Designing a nanobody against the ATP synthase epsilon chain

The target is the epsilon chain of an ATP synthase from Acetobacteraceae, a small subunit of the enzyme that makes ATP.

Target sequence: MRLTIATPDALLLEQDGVVSLRAEDESGTFGIMAGHVPFLTALTPSVVSWRDENGREKHCAVRGGLLTVRDGQQIAIATRQAFLGDDIARLEDKLRAGIAAAEESERTERVAAAQMQAAAIRRIMGLLRPGLAGPGRRGAP

The site combines strand residues, including R22, T29, F30, G31, F39 and R51, with loop residues S27 and M33 to V37. It offers exposed backbone, hydrophobic side chains and positive charges.

The binder is a 113-residue nanobody with three binding loops, CDR1 to CDR3. Both chains are numbered sequentially, with no antibody numbering scheme.

Starting sequence: QVQLQESGGGLVQAGGSLRLSCAASGNISVSGSMGWYRQAPGKEREFVAAIYGGGRTFYADSVKGRFTISRDNAKNTVYLQMNSLKPEDTAVYYCASESNGYWGQGTQVTVSS

Predicted structure:
């Protein structure tokens, strides 16, 4: 499988050779392996973890976001903030700090933050299927 | 070492039922995300059903209303109840720990017409 992680500002990760991914939504933890049905869910603020074909496990803390699965092979995550790293405890600490900072800021910047999240989703959708954007899109990013 | 062991496969007539079991051992807990996949000869492995950590289930459209995924955390076992079986359901069925990225060895299900 191919994993893509993006924020409104950047494509943070694009990795092939992913054999499994685990993440969390409001219904709890879930996993994705090759051949999974098309899937769209909203992630909680949590650590996403995946394993490569060499058995190495990698981690990314996300401050919420959207996860999509396409063609049983492509996983895309659009998030407002993400932290890559090897230490889950440090990632959880960074995530808690990011949530606290965002909560303080969002009381005054809610509209701008929502617009940035929408831009990240459009960027990821453009990278996965640039020709399949639905009606009303102003063009691929 | 086998960490996921499927059982309950076999030959059944169309319209019949089978129950597959997947016993997990070692570091694998079935309380995480668990799934069933199948592979027919000459085809790619396809999703059948999953049960997530919170108990939410998903099914492929081809099996909805006929198949039920469940688990018993005390026995560390996942089940697939397959009802109203069709010849198109003939495949090797694999248990998966989606949380850990492990596959079982598979069990053959053959549905005769």
């Amino acid at each position: 499988m191919r994993l893509t992680i993006a924020t409104p500002d950047a494509l943070l990760l694009e990795q092939d050779g992913v054999v499994s991914l685990r993440a969390e939504d409001e219904s709890g933890t879930f996993g994705i392996m090759a051949g999974h049905v098309p899937f769209l869910t909203a992630l909680t603020p949590s650590v996403v973890s995946w394993r490569d074909e060499n058995g190495r496990e990698k981690h990314c803390a996300v401050r919420g976001g959207l996860l999509t699965v396409r063609d049983g092979q492509q996983i895309a995550i659009a998030t407002r903030q993400a932290f890559l790293g090897d230490d889950i405890a440090r990632l959880e600490d960074k995530l808690r700090a990011g949530i606290a900072a965002a909560e303080e800021s969002e009381r005054t910047e809610r509209v701008a933050a929502a617009q940035m999240q929408a831009a990240a989703i459009r960027r990821i959708m453009g990278l996965l299927r640039p020709g399949l954007a639905g009606p009303g899109r102003r063009g691929a990013p | 070492q086998v960490q996921l062991q499927e059982s309950g496969g076999g030959l059944v007539q169309a319209g019949g039922s089978l129950r597959l079991s997947c016993a997990a051992s070692g570091n694998i807990s079935v309380s995480g995300s668990m799934g069933w996949y199948r592979q027919a000869p000459g085809k790619e492995r396809e999703f059948v059903a999953a049960i997530y950590g919170g108990g939410r289930t998903f099914y492929a459209d081809s099996v909805k209303g006929r198949f039920t995924i469940s688990r018993d955390n005390a026995k560390n076992t996942v089940y697939l109840q397959m009802n109203s079986l069709k010849p198109e359901d003939t495949a090797v069925y694999y248990c998966a720990s989606e949380s850990n990225g492990y596959w079982g060895q598979g069990t053959q299900v053959t549905v005769s017409s």

All structures and outcomes here are computed predictions, and none is measured. Each variant is built from and compared with the template, meaning the best design so far. Substitutions are always in the binder.

1. What consequence does Y to M at position 52 have for binding? Predicted binding becomes weaker. In the template, Y52 of CDR2 rests against the target's F30 and F39 and hydrogen bonds to its H36. With methionine, no reliable bound arrangement emerges. The flexible side chain has neither a ring nor a hydroxyl, and either loss could matter. The starting design remains the template.

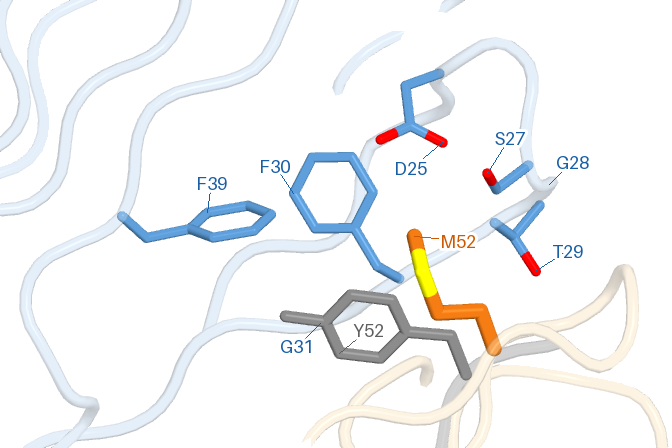
Y to M at position 52 is shown near the target's F30 and F39, with the old side chain gray, the new one orange and target residues blue. The close-ups each come from a single predicted structure, whose polar contacts are dashed; the description keeps to bonds found in a majority of the models.

2. If the binder carried F to K at position 58, would its binding get stronger? Yes, it is predicted to get much stronger. F58 of CDR2 lies against the target's F39, while K58 reaches both F39 and V37. Lysine's long carbon chain can cover hydrophobic surface and leave its charge in water. That may help, although the added contact hardly explains so large a gain. This variant becomes the template.

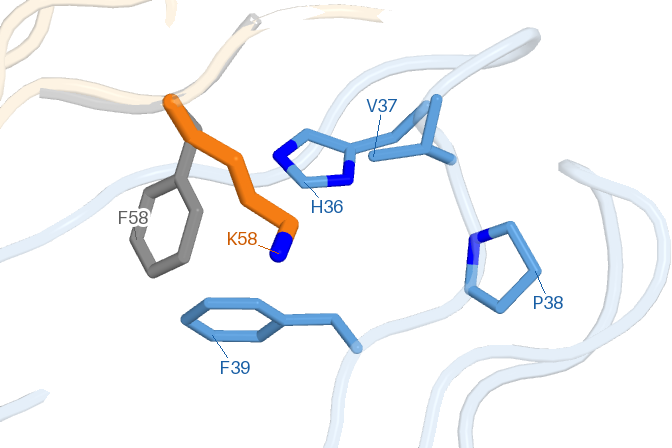
F to K at position 58 is shown with the target's H36, V37, P38 and F39.

3. In a word or two, what follows from S to G at position 99, G to D at 101 and Y to L at 102? Steep decline, in predicted binding. These CDR3 residues only graze the target in the template: S99 at R22, G101 at V19, S20 and M33, and Y102 at M33 and R51. The variant cannot be placed with confidence. Such light contacts do not explain the loss. A change in loop shape might, but no single substitution can be blamed, and none is kept.

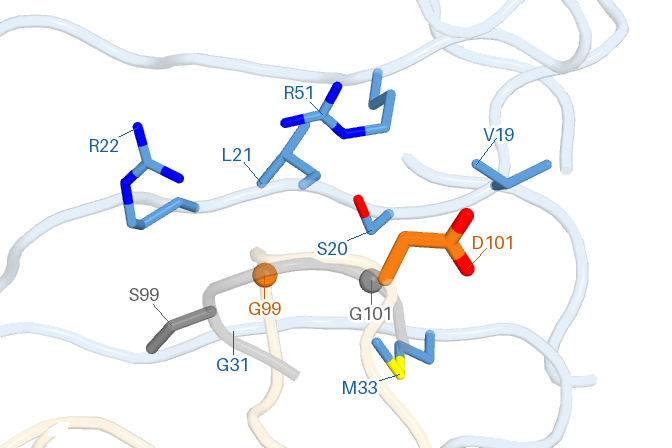
S to G at position 99 and G to D at 101 are shown near the target's S20, R22, M33 and R51.

4. Is the effect on affinity of Y to T at position 52, G to Y at 53 and Y to V at 102 positive, negative or null? Strongly negative, by prediction. In the template, Y52 meets the target's F30 and H36, and the backbone of G53 hydrogen bonds to that of the target's T29. Y102 is peripheral. The variant has no dependable fit. Threonine may be too short to replace tyrosine, and a ring at 53 may disturb the backbone pairing, but these effects cannot be separated. The template stays.

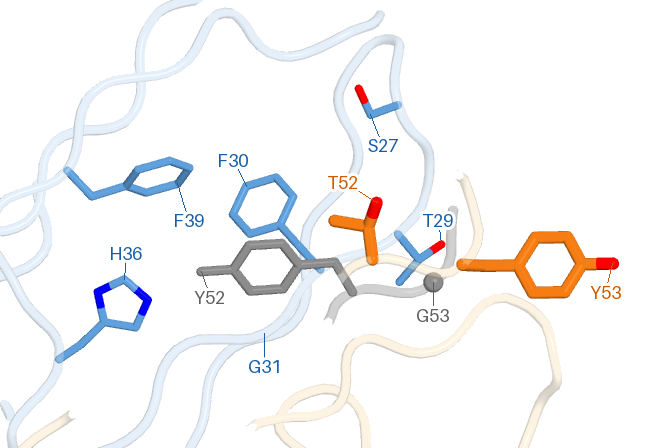
Y to T at position 52 and G to Y at 53 are shown with the target's T29, F30, H36 and F39.

5. If we make Y to Q at position 52, S to D at 99 and G to L at 101, do we lose affinity? Yes, predicted affinity falls sharply. Glutamine can hydrogen bond but lacks the ring that Y52 sets against the target's F30. The other substitutions add charge and bulk where CDR3 only brushes the target. The bound arrangement is uncertain, so any of the three could be responsible. All are dropped.

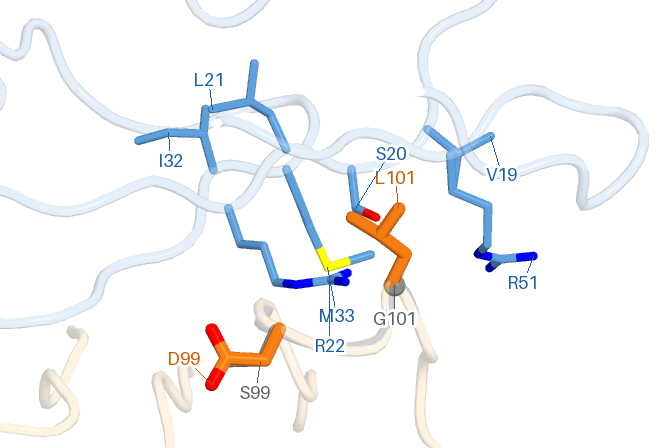
S to D at position 99 and G to L at 101 are laid onto the template's pose near the target's S20, R22, M33 and R51.

6. Where does the variant with G to Y at position 53, A to G at 96 and G to A at 101 land relative to the template? Far below it in predicted binding. Before the change, G53 pairs with the backbone of the target's T29, while A96 and G101 sit at the fringe, near its M33. Afterward, no convincing complex forms. Glycine allows backbone shapes that other residues resist, so replacing two and adding another may reshape the loops. The template is unchanged.

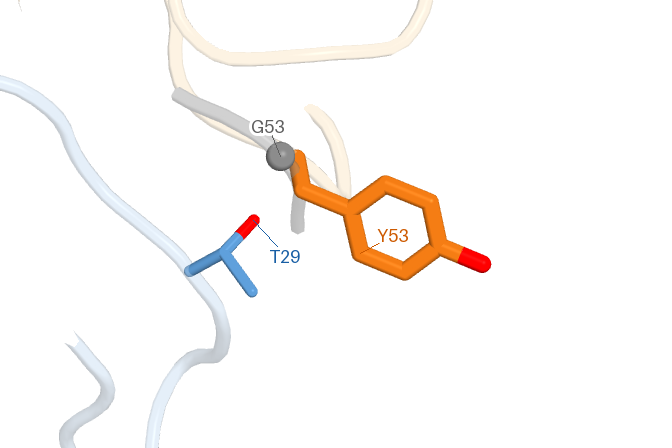
G to Y at position 53 is laid onto the template's pose beside the target's T29.

7. What do Y to R at position 52 and S to D at 97 do to binding? Predicted binding becomes much weaker. R52 still lies against the target's F30 but gives up the hydrogen bond to H36 and forms a salt bridge with D25. The binder's R56 loses its own bridge to D25, and G53 loses its backbone bond to the target's T29, although S99 gains one to R22. D97, like S97, only skims the target's M33. The new bridge seems to come at the expense of existing bonds, but D97 may also contribute. Neither substitution is kept.

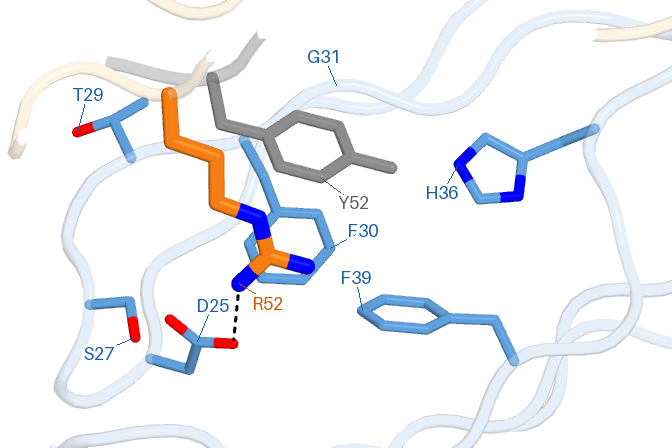
Y to R at position 52 is shown with the target's D25, T29, F30 and H36.

8. With S to G at position 97, would the binder hold the target more tightly? No, binding is expected to weaken greatly. S97 makes only glancing contact with the target's M33, yet the glycine variant has no trustworthy placement. The contacts do not account for this. One possibility is that glycine loosens the base of CDR3. Serine stays.

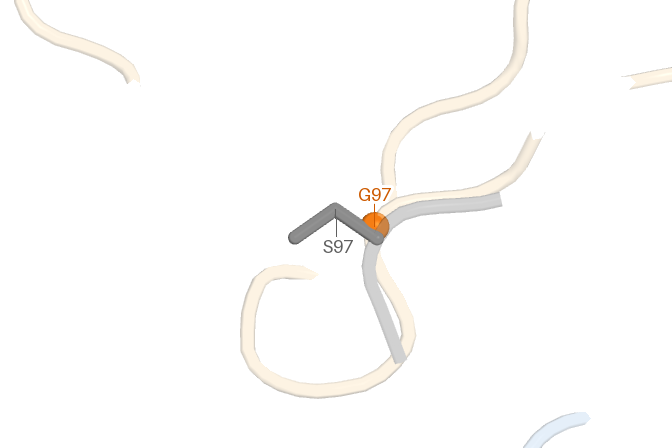
S to G at position 97 is shown, with no target residue close enough to be drawn.

9. How would you sum up Y to F at position 52? As a large decline in predicted binding. Phenylalanine keeps a ring that could meet the target's F30 and removes only the hydroxyl that bonds to its H36. Even so, the variant finds no reliable binding position. This suggests that the polar group matters as well as the ring. The template keeps Y52.

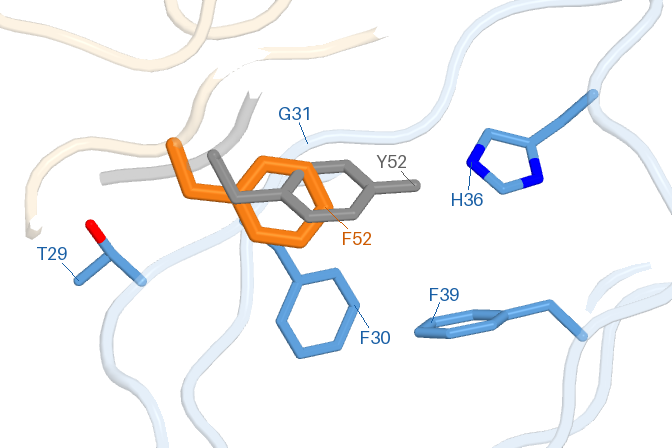
Y to F at position 52 is shown with the target's F30, H36 and F39.

10. Is the effect of E to M at position 98 and N to Y at 100 positive, negative or null? Positive, for predicted affinity. M98 covers the target's G31 and M33 as E98 does, without holding a charge against that nonpolar patch. Y100 trades the backbone bond between N100 and the target's R51 for contact with R22, whose flat charged group suits an aromatic neighbor. The binder's S99 also settles against R22, while its Y37 and G101 gain hydrogen bonds to the backbone of the target's M33 and S20, respectively. Either substitution may drive the gain, and both enter the template.

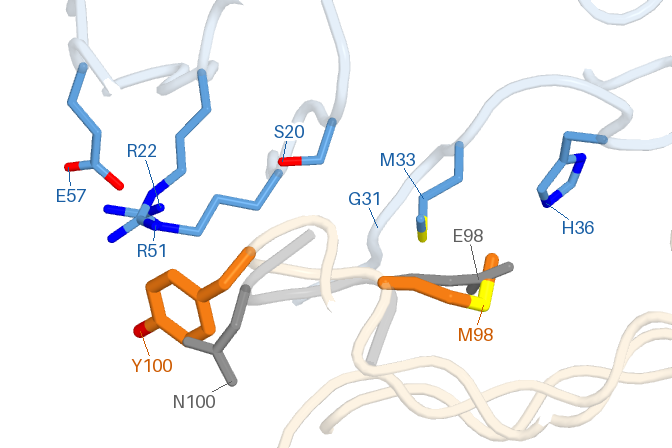
E to M at position 98 and N to Y at 100 are shown with the target's R22, G31, M33 and R51.

11. Does Y to H at position 52 cost us affinity? No, we are predicted to gain it. H52 preserves both the contact with the target's F30 and the hydrogen bond to H36, using a smaller polar ring. Its neighbors adjust. The binder's Y37 moves its hydrogen bond from the backbone of the target's M33 to that of A34, F47 replaces Y37 against the target's G35, and R56 shifts from the target's S27 to F39. The compact ring may let the surfaces fit more closely. This is the new template.

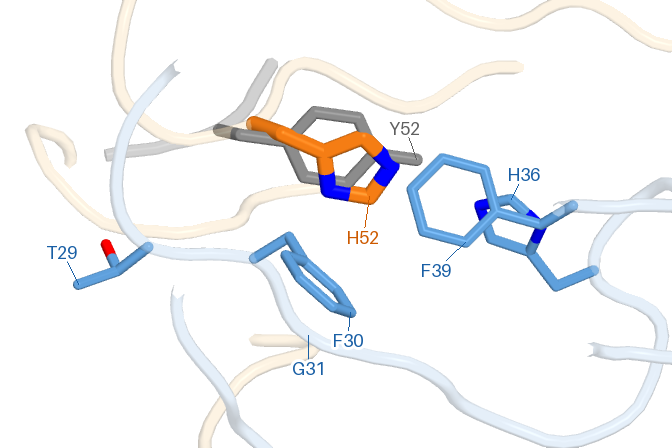
Y to H at position 52 is shown with the target's F30, H36 and F39.

12. Where do G to D at position 53 and R to Q at 56 leave the design relative to the template? Well below it, with a large predicted loss. D53 keeps the backbone bond to the target's T29 and adds side-chain contact there. Q56 bonds to the target's S27, giving up the salt bridge to D25 and the contact with F39 that R56 makes. The binder's Y37 and F47 rearrange, and H52 loses its bond to the target's H36. Those lost bonds, or added negative charge near D25, may explain the drop. Both substitutions are discarded.

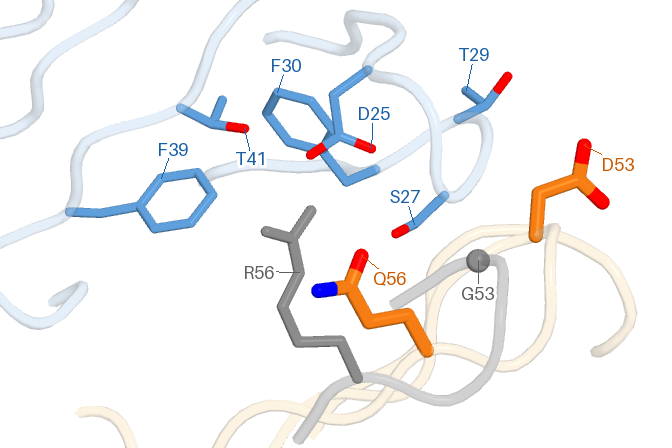
G to D at position 53 and R to Q at 56 are shown with the target's D25, S27, T29 and F39.

13. What happens to binding with Y to M at position 59, S to G at 99 and Y to V at 102? Predicted binding is about unchanged. Position 59 in CDR2 only grazes the target's V37 either way. G99 loosens the contact with the target's R22, and V102 loses the hydrogen bond that Y102 makes to R51. These contacts appear dispensable here, unless the effects cancel. G99 also occurs in variant 3, so its partners or the earlier template probably matter to that loss. The template stays.

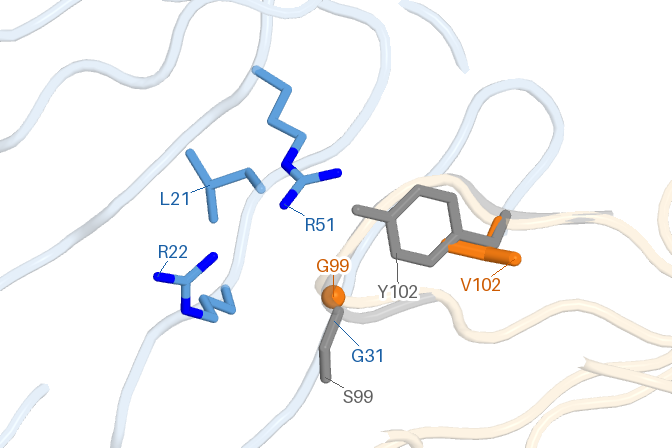
S to G at position 99 and Y to V at 102 are shown near the target's R22, G31 and R51.

14. If the binder carried H to F at position 52, would binding strengthen? No, it is predicted to weaken sharply. F52 touches the target's F30 and adds F39, but cannot hydrogen bond to H36. The binder's F47 also loses contact with the target's G35. As in variant 9, a purely hydrophobic ring seems a poor replacement for one with a polar group. H52 is retained.

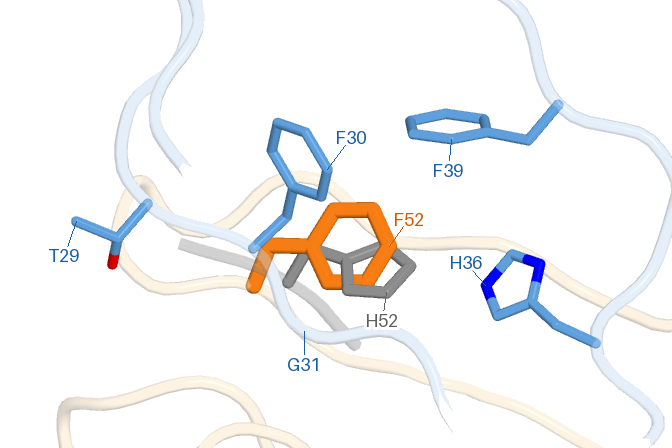
H to F at position 52 is shown with the target's F30, H36 and F39.

15. What verdict describes K to F at position 58, S to E at 97 and S to Q at 99? Improvement, in predicted binding. F58 covers the target's H36, V37 and F39, as K58 does in this template, and E97 remains marginal at M33. Q99 extends beyond the target's R22 to F30 and G31 and hydrogen bonds to T29. The binder's H52 and Y100 gain contact with the target's F39 and R51, respectively, while R56 leaves F39. Glutamine's reach is a plausible cause, but it is not tested alone. Nor does this show that F beats K at 58, given variant 2. All three substitutions are kept.

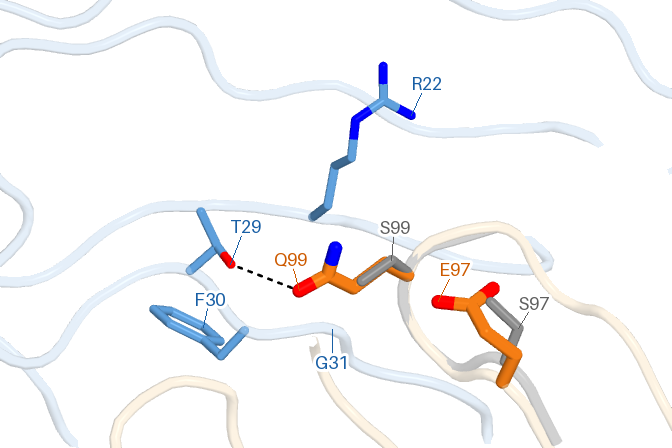
S to E at position 97 and S to Q at 99 are shown near the target's R22, T29, F30 and G31.

Variant 15 is the best design overall, predicted to bind far better than the start and with a confidently modelled interface. It carries H52, E97, M98, Q99 and Y100, with position 58 back at its original F.

Final sequence: QVQLQESGGGLVQAGGSLRLSCAASGNISVSGSMGWYRQAPGKEREFVAAIHGGGRTFYADSVKGRFTISRDNAKNTVYLQMNSLKPEDTAVYYCAEMQYGYWGQGTQVTVSS

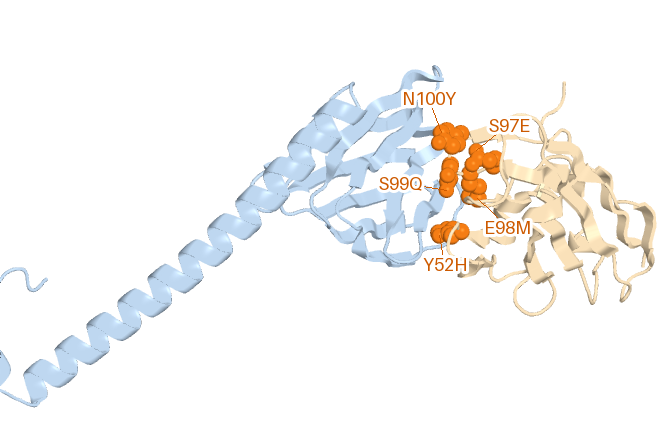
The whole final complex is shown with the target pale blue, the binder pale orange and the side chains that differ from the start as orange spheres.

Against this target, the predictions most clearly favor a polar ring at binder position 52 that lies against the target's F30 and hydrogen bonds to H36, with histidine ahead of tyrosine. Position 58 suits a side chain that covers the target's V37 and F39, and lysine and phenylalanine each serve in different settings. In CDR3, the favored combination is nonpolar M98 against the target's G31 and M33, long polar Q99 reaching T29, and aromatic Y100 against R22 and R51.

The binder's S33 and G53 supply hydrogen bonds to the backbone of the target's G31 and T29, while framework residues Y37, F47 and W103 hold the loop from M33 to V37. None of these is changed alone, so their importance is inferred mainly from contacts.

The predictions disfavor phenylalanine or methionine at 52 and glycine at 97. Every variant that places T, Q or R at 52, or replaces G53, R56 or G101, also fares badly, although always alongside other substitutions. Above all, the models warn against gaining a new contact at the cost of the hydrogen bond to the target's H36.